Substitutions in an antibody Fv against a Plectus sambesii WD40 protein

The target is the anaphase-promoting complex subunit 4-like WD40 domain-containing protein of Plectus sambesii.

Target sequence, possibly a single domain: MSVVAGLATERHAPWEVSHALWNPRMDLLALASVDGQVALERALVSVWKKTWQVALADQESASGRGANKSVEALAWSPDGRVLAVGTADGFVFLLDTETGEVRHSFRTNN

Starting Fv, numbered sequentially along each chain: VH: EVQLQQSGPELEKPGASVKISCMASGYTFTDNGMNWVKQSNGKSLEWIGNIFPLSGGARYNQKFKDKATLTVDKSSSTAYMQLKSLTSEDSAVYYCARGGGKGSSGYYLDYWGQGTSVTVSS VL: DIVMTQSPATLSVTPGDRVSLSCRASQSVYVQLHWYQQKSHESPRLLIKYASRSVIPSRFSGSGSGSDFTLSINSVEPEDVGVYYCQNIAGSVKTFGSGTKLEIK

Predicted complex (target, then binder):
């Protein structure tokens, strides 16, 4: 069980967290795993509430099977409305903060 | 305007196979996933699977993995679903439906074909 | 698989009524739930995506998150007759509810 320390409370994730990044505008913490899970957690006064979770392997549309969706990087847009997620196989996913929808995905080799 | 035109009704015997086509127009065929849905008895909806035309990668509801095969022909902008080893339980209306979300596997179904009726005689 | 339970199975209403249709998931689907309308002899049509995002400006609105969701029709009109389905996309299998039939009495 991975431990992620937040603003007001300690959080234990149900899977192994490799990356965590606070949203620049809201009390939202992005969590990502080596197996390509991405979740968004809202920090409340004394609890954490998961707003969504996606498996990137389920979301990718541009490349074949066998791709390595281990998360290598997270970045928030300045307005906090988009989470960028980079994976070991060279893709970037742009996730909608409110829904977890993949708005766009592309390979970084350009 | 986005349109999905499916092939016509099928009447088959048990044990046969059928291949349903879904010709897409009004958008770039390789931009969106194509989903297939079974409707039984005019009400029960079941998601069969999804195929992304650019890669040809398909994902299946486990219930249908030994029944349905999803393919695409990018040159004709057409998706196909083959149903094999037909039984009376396969009698249904089958829809193709485009997944929303350009450039990714989409599972909210923003445009639907007109449906293809498959009847398997008992 | 995540089971989607819709209630009531049939809803008989008078034109002008405001109505609510319920959809419940067997486990949290967060906001990853969509609503469809299917009129007699037609294909389903997407109404609401991600619980509350309307696809077409209309008398339909959606609410809820987690496991309890509602589709609301502000003022029912005769053309709203049909079956309404919810769909989860949080699970690996994108399951539909059994539907609520809306009819005019």
């Amino acid at each position: 069980m991975s431990v992620v320390a937040g603003l007001a409370t300690e959080r234990h994730a149900p899977w192994e967290v490799s990356h965590a990044l606070w949203n620049p505008r809201m009390d939202l913490l992005a969590l990502a795993s080596v197996d390509g899970q991405v979740a968004l957690e809202r920090a409340l006064v004394s609890v954490w509430k998961k707003t969504w979770q996606v498996a990137l392997a389920d979301q990718e549309s541009a490349s074949g099977r066998g791709a390595n969706k281990s998360v290598e990087a997270l970045a928030w847009s300045p307005d906090g409305r988009v989470l960028a997620v980079g994976t070991a196989d060279g893709f970037v996913f742009l996730l909608d903060t409110e829904t977890g929808e993949v708005r766009h995905s592309f390979r970084t080799n350009n | 305007e986005v349109q999905l035109q499916q092939s016509g009704p099928e009447l088959e015997k048990p044990g046969a196979s059928v291949k349903i086509s879904c010709m897409a127009s009004g958008y770039t065929f390789t931009d969106n996933g194509m989903n297939w849905v079974k409707q039984s008895n005019g009400k029960s909806l079941e998601w069969i699977g999804n195929i992304f035309p650019l890669s040809g990668g398909a994902r299946y509801n486990q219930k249908f993995k030994d029944k349905a095969t999803l393919t695409v022909d990018k040159s004709s902008s057409t998706a196909y679903m083959q149903l094999k080893s037909l039984t009376s339980e396969d009698s249904a209306v089958y829809y193709c439906a485009r997944g929303g979300g350009k450039g990714s596997s989409g599972y909210y179904l923003d445009y639907w074909g007109q449906g293809t009726s498959v009847t398997v005689s008992s | 698989d995540i089971v989607m339970t819709q209630s009531p199975a049939t809803l008989s209403v008078t034109p002008g009524d405001r109505v609510s249709l319920s959809c419940r998931a067997s486990q949290s689907v967060y906001v990853q739930l969509h609503w469809y309308q299917q009129k007699s002899h037609e294909s389903p049509r997407l109404l609401i995506k991600y619980a509350s995002r309307s696809v077409i400006p209309s008398r339909f609105s959606g609410s809820g998150s987690g496991s309890d969701f509602t589709l609301s029709i502000n003022s029912v009109e005769p053309e709203d007759v049909g079956v309404y389905y919810c769909q989860n996309i949080a699970g690996s299998v994108k399951t539909f509810g059994s539907g609520t039939k809306l009819e005019i009495k």

All structures and binding effects described here are computed predictions, not measurements.

What happens on changing heavy-chain glycine 101 to serine, light-chain arginine 53 to glutamine and light-chain alanine 90 to asparagine? The combination is predicted to be neutral, so the starting design remains the current lead. Ser101 gains hydrogen bonds to target Glu101 and the Val102 backbone, while Gln53 gives up salt bridges to target Asp96 and Glu98. Gains and losses may cancel.

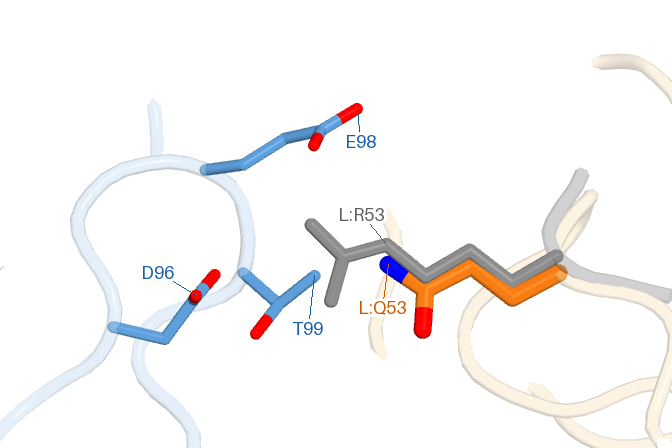
Light-chain arginine 53 (gray) to glutamine (orange), with target Asp96, Glu98 and Thr99 (blue). Only one of the repeated predictions is pictured each time, with dashes for its possible hydrogen bonds; a bond that most other predictions lack is treated as absent in the text.

What about heavy-chain phenylalanine 52 to histidine, glycine 101 to alanine and tyrosine 108 to arginine? Predicted binding hardly changes, and the lead stays. Either ring at 52 rests against target Ser61. Ala101 touches target Glu101, where Arg108 replaces tyrosine's hydrogen bond and packing with a salt bridge.

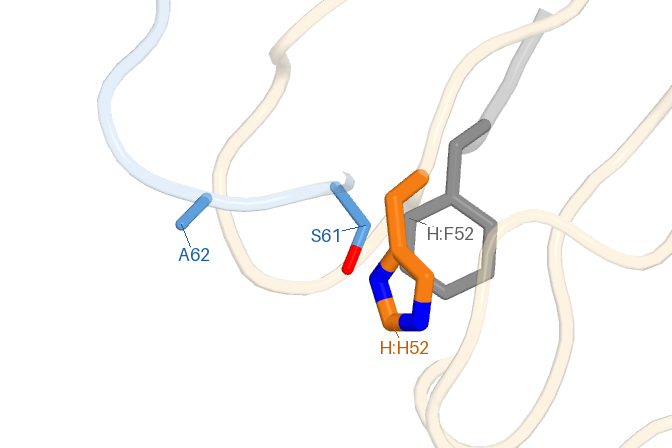
Heavy-chain phenylalanine 52 to histidine, with target Ser61 and Ala62.

How do heavy-chain glycine 103 to alanine and serine 105 to leucine fare with light-chain arginine 53 to glutamate? This is a far poorer predicted binder, with no reliable placement on the target. Glu53 would put negative charge beside target Asp96 and Glu98, a plausible cause, though the trial does not isolate it.

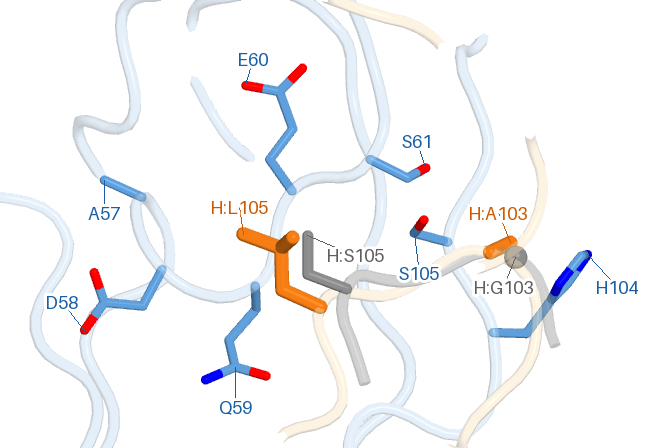
Heavy-chain serine 105 to leucine and glycine 103 to alanine, with target Glu60 and Ser105.

What follows from heavy-chain phenylalanine 52 to histidine and alanine 58 to tryptophan, plus light-chain tyrosine 50 to glycine? They are expected to hurt badly, leaving the complex uncertain. In the lead, Tyr50 lies against target Thr99 and Glu101, a surface glycine has no side chain to cover.

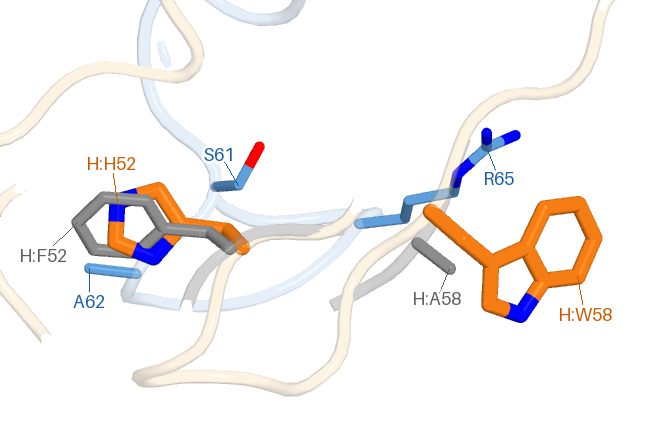
Heavy-chain phenylalanine 52 to histidine and alanine 58 to tryptophan, with target Ser61, Ala62 and Arg65.

And heavy-chain phenylalanine 52 to histidine and serine 105 to asparagine, with light-chain tyrosine 30 to glutamate? The variant comes out far behind in the prediction, without a trustworthy structure. Tyr30 ordinarily spans target Lys50 through Gln53, and a charged glutamate is probably a poor replacement for its broad ring.

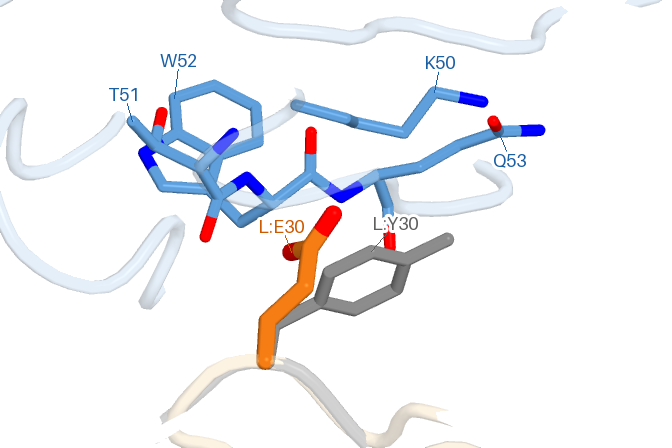
Light-chain tyrosine 30 to glutamate, overlaid on the lead's pose, with target Lys50 through Gln53.

What of heavy-chain arginine 59 to tryptophan and serine 104 to phenylalanine, with light-chain tyrosine 30 to histidine? This Fv is predicted to bind much more weakly, and its position is unresolved. Losing Arg59's hydrogen bonds to the target backbone at Ala57 and Glu60 could matter, as could crowding near target Val102 or the smaller ring at 30.

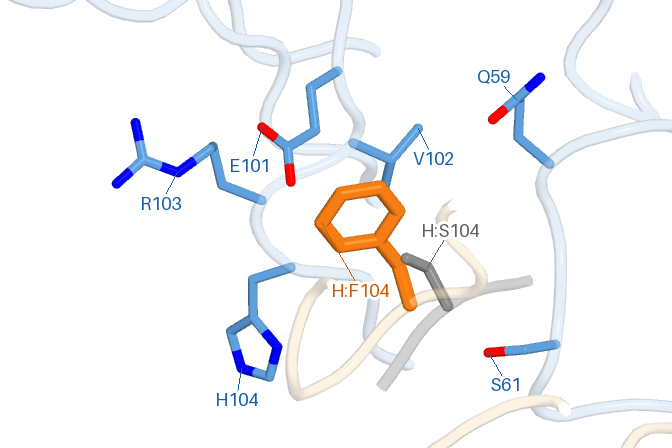
Heavy-chain serine 104 to phenylalanine, overlaid on the lead's pose, with target Gln59 and Val102.

How does heavy-chain serine 55 to glutamine combine with light-chain tyrosine 50 to threonine? The pair is predicted to be strongly deleterious, with no dependable binding geometry. Ser55 only grazes target Ser61 in the lead, so suspicion falls more on the missing Tyr50 ring.

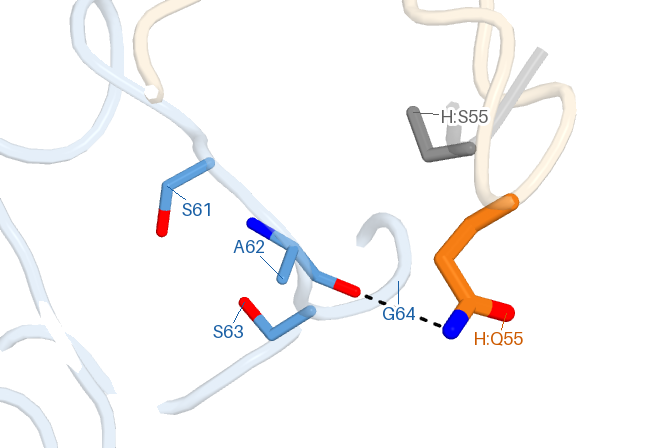
Heavy-chain serine 55 to glutamine, with target Ser61 through Gly64.

What if heavy-chain tyrosine 107 to histidine joins light-chain tyrosine 30 to glutamate and tyrosine 50 to valine? Predicted binding falls sharply, and the new contacts are uncertain. Three interface tyrosines go at once, including Tyr107, which leans on target Asp58 and hydrogen-bonds to its backbone, so their effects cannot be separated.

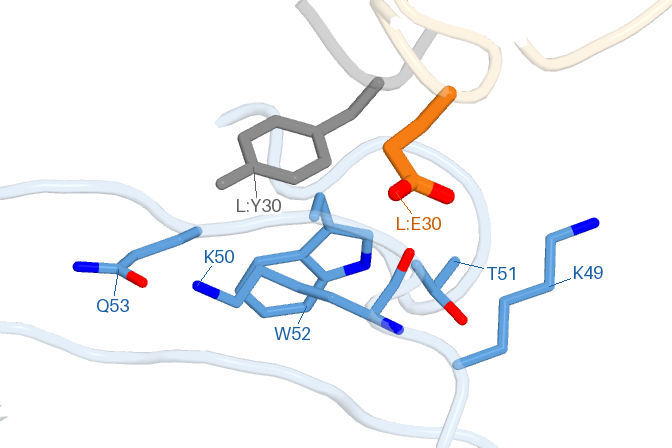
Light-chain tyrosine 30 to glutamate, with target Lys49 through Gln53.

Where do heavy-chain phenylalanine 52 to tyrosine and serine 104 to arginine, with light-chain valine 31 to isoleucine, leave the design? It comes out behind in the prediction. Position 104 shifts its contact from target Val102 to Gln59, while Tyr52 and Ile31 merely brush target Ser61 and Thr99, respectively. The larger side chains may fit less snugly.

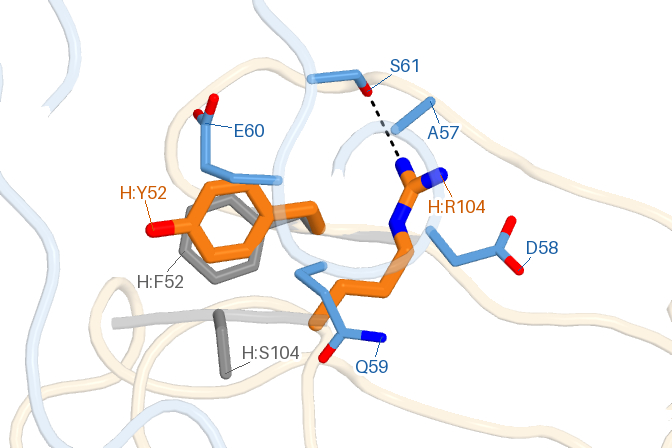
Heavy-chain serine 104 to arginine and phenylalanine 52 to tyrosine, with the lead overlaid on the new pose beside target Ala57 through Ser61.

What comes of heavy-chain arginine 59 to histidine and serine 105 to threonine? The prediction is about level, and neither is kept. Hydrogen bonds to the target backbone give way to His59 resting on target Asp58 and Thr105 hydrogen-bonding to target Gln59, apparently an even exchange.

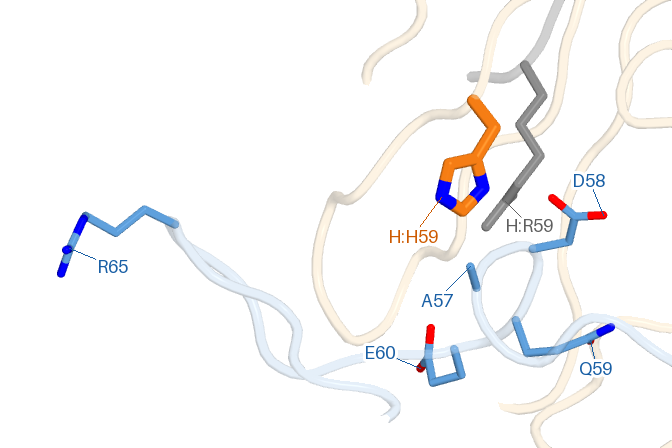
Heavy-chain arginine 59 to histidine, with target Ala57 through Glu60.

How about heavy-chain arginine 59 to asparagine with light-chain tyrosine 50 to glycine? The result is a much poorer predicted binder that cannot be placed reliably. Since Arg59 was replaceable in the previous trial, lost Tyr50 packing is the likelier explanation, although asparagine may contribute.

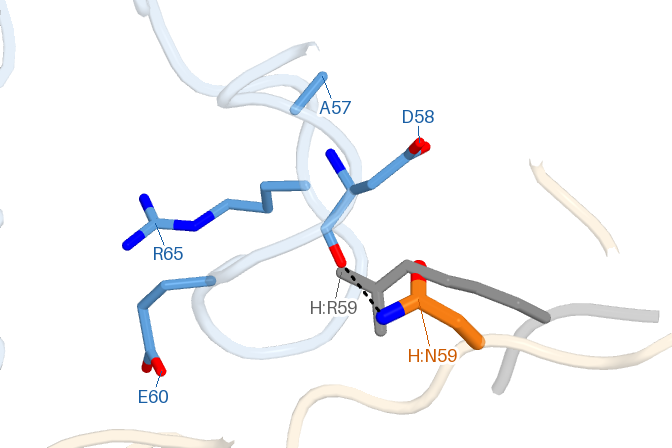
Heavy-chain arginine 59 to asparagine, with target Ala57, Asp58 and Glu60.

What do heavy-chain glycine 101 to aspartate and tyrosine 108 to phenylalanine do alongside light-chain tyrosine 50 to threonine? They are expected to hurt greatly, and no convincing complex emerges. All three positions border target Glu101, which would face a like charge while losing a hydrogen-bonding hydroxyl and a supporting ring.

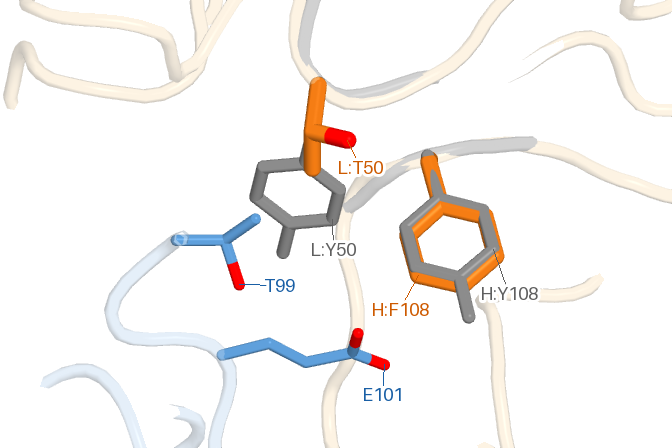
Light-chain tyrosine 50 to threonine and heavy-chain tyrosine 108 to phenylalanine, overlaid on the lead's pose, with target Thr99 and Glu101.

What happens with heavy-chain tyrosine 108 to arginine and aspartate 110 to alanine? The variant is predicted to bind more tightly and becomes the current lead. Target Glu101 trades its contacts with Tyr108 for a salt bridge and gains a hydrogen bond from light-chain Tyr50. Position 110 makes no steady target contact, but removing its negative charge may suit this acidic site. That could explain why the earlier Arg108 combination, which retained Asp110, was neutral.

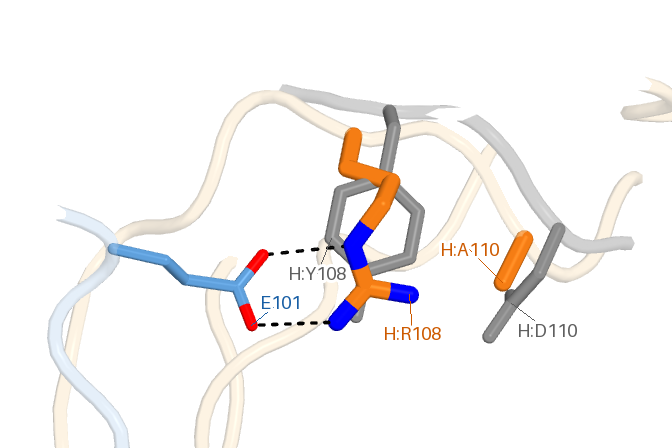
Heavy-chain tyrosine 108 to arginine and aspartate 110 to alanine, with target Glu101.

How does this lead respond to heavy-chain leucine 54 to glycine, glycine 103 to tyrosine and serine 105 to arginine? The set is predicted to be beneficial and is carried forward. Tyr103 keeps glycine's backbone hydrogen bond to target Ser105 and adds packing against target His104. Arg105 hydrogen-bonds to the target Glu60 backbone, which the serine only skimmed in the preceding lead. Position 54 has no lasting contact either way.

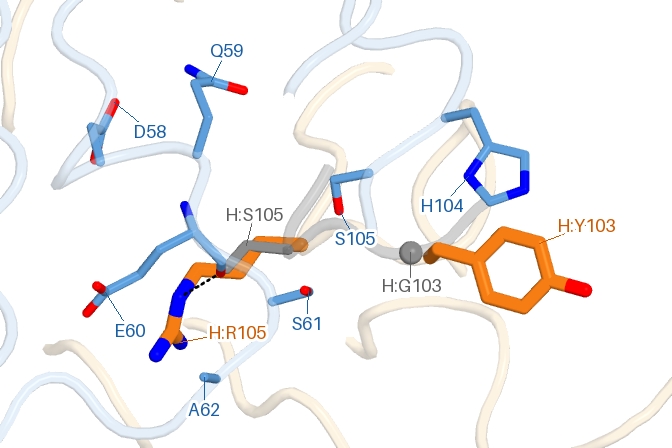
Heavy-chain serine 105 to arginine and glycine 103 to tyrosine, with target Glu60, His104 and Ser105.

What about heavy-chain arginine 59 to tyrosine and arginine 108 to asparagine, with light-chain tyrosine 30 to phenylalanine? This design comes out far behind in the prediction. Phe30 preserves the aromatic packing and Tyr59 hydrogen-bonds to target Asp58, but Asn108 offers target Glu101 only a hydrogen bond in place of a salt bridge. Removing two positive charges near acidic residues is probably costly.

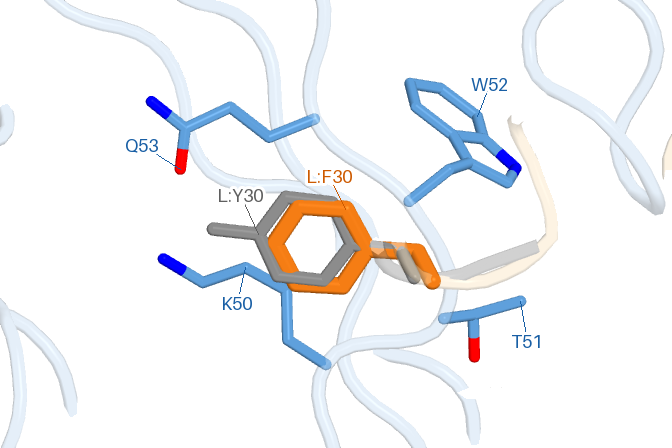
Light-chain tyrosine 30 to phenylalanine, with target Lys50 through Gln53.

And heavy-chain threonine 30 to isoleucine with arginine 108 to tyrosine? The pair gives a poorer predicted binder. Target Glu101 regains Tyr108's contacts but loses the salt bridge and the hydrogen bond from light-chain Tyr50. Ile30 makes no steady contact, which points toward the reversal at 108.

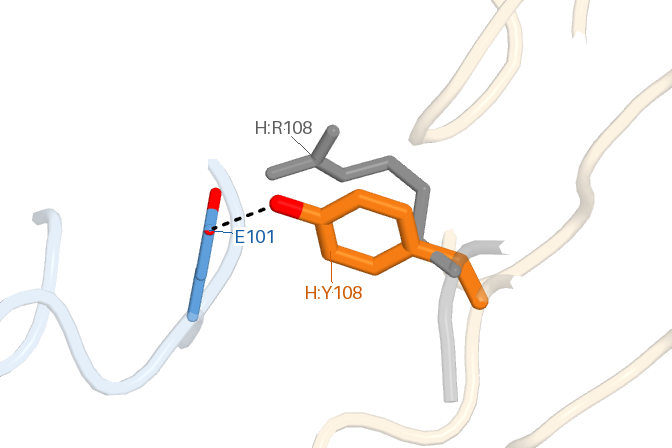
Heavy-chain arginine 108 to tyrosine, with target Glu101.

What if heavy-chain threonine 30 to isoleucine comes with phenylalanine 52 to leucine and glycine 101 to threonine on the same chain? The variant comes out ahead in the prediction and becomes the current lead. Thr101 hydrogen-bonds to target Glu101 and nestles against Val102, residues glycine scarcely reached. Leu52 moves the packing from target Ser61 to Glu60 and Ala62, and heavy-chain Ser55 gains a hydrogen bond to that glutamate. Ile30 just grazes target Ala62, and the credit cannot be divided.

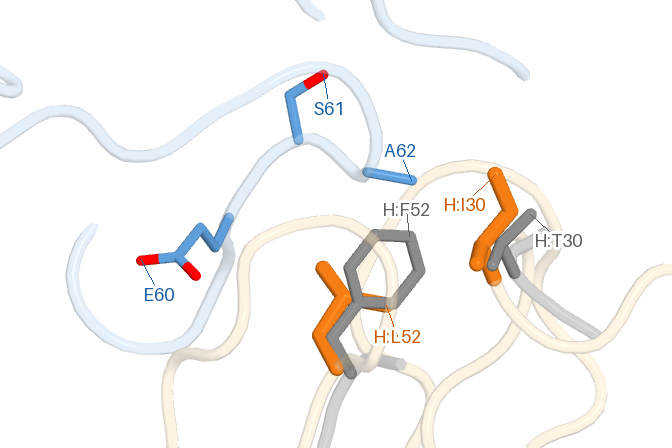
Heavy-chain phenylalanine 52 to leucine and threonine 30 to isoleucine, with target Glu60, Ser61 and Ala62.

This is the best design overall, a far better predicted binder than the start, with a confidently modelled interface. Its substitutions are all in the heavy chain: Ile30, Leu52, Gly54, Thr101, Tyr103, Arg105, Arg108 and Ala110.

Final sequence: VH: EVQLQQSGPELEKPGASVKISCMASGYTFIDNGMNWVKQSNGKSLEWIGNILPGSGGARYNQKFKDKATLTVDKSSSTAYMQLKSLTSEDSAVYYCARGGTKYSRGYRLAYWGQGTSVTVSS VL: DIVMTQSPATLSVTPGDRVSLSCRASQSVYVQLHWYQQKSHESPRLLIKYASRSVIPSRFSGSGSGSDFTLSINSVEPEDVGVYYCQNIAGSVKTFGSGTKLEIK

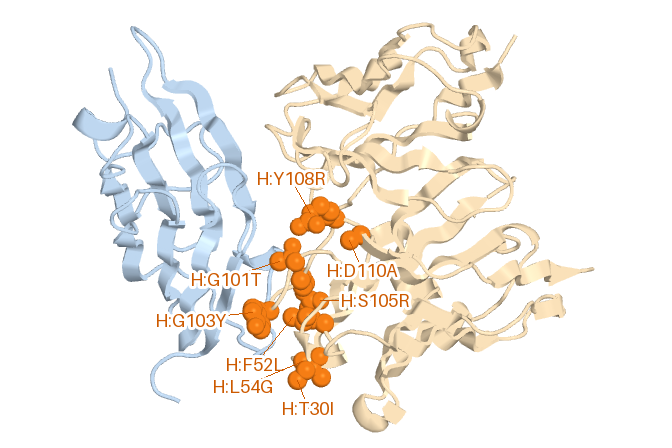
The final complex, with the target pale blue, the binder pale orange and substituted side chains as orange spheres.

The predictions favor positive side chains facing this target's acids. Heavy-chain Arg108 pairs with target Glu101, heavy-chain Arg105 with target Glu60, light-chain Arg53 with target Glu98, and both heavy-chain Arg59 and light-chain Lys94 with target Asp58. They also favor aromatic rings at light-chain 30 and 50 and heavy-chain 103 and 107. Small hydroxyl-bearing residues at heavy-chain 55, 101 and 104 supply hydrogen bonds, and leucine at heavy-chain 52 adds packing.

Because substitutions always came in groups, these preferences are inferences. The most consistent warning is against shrinking light-chain Tyr50, since every variant that does so is predicted to bind far more weakly. The predictions also discourage replacing light-chain Tyr30, giving up heavy-chain Arg108, or adding negative charge near target Asp96, Glu98 and Glu101.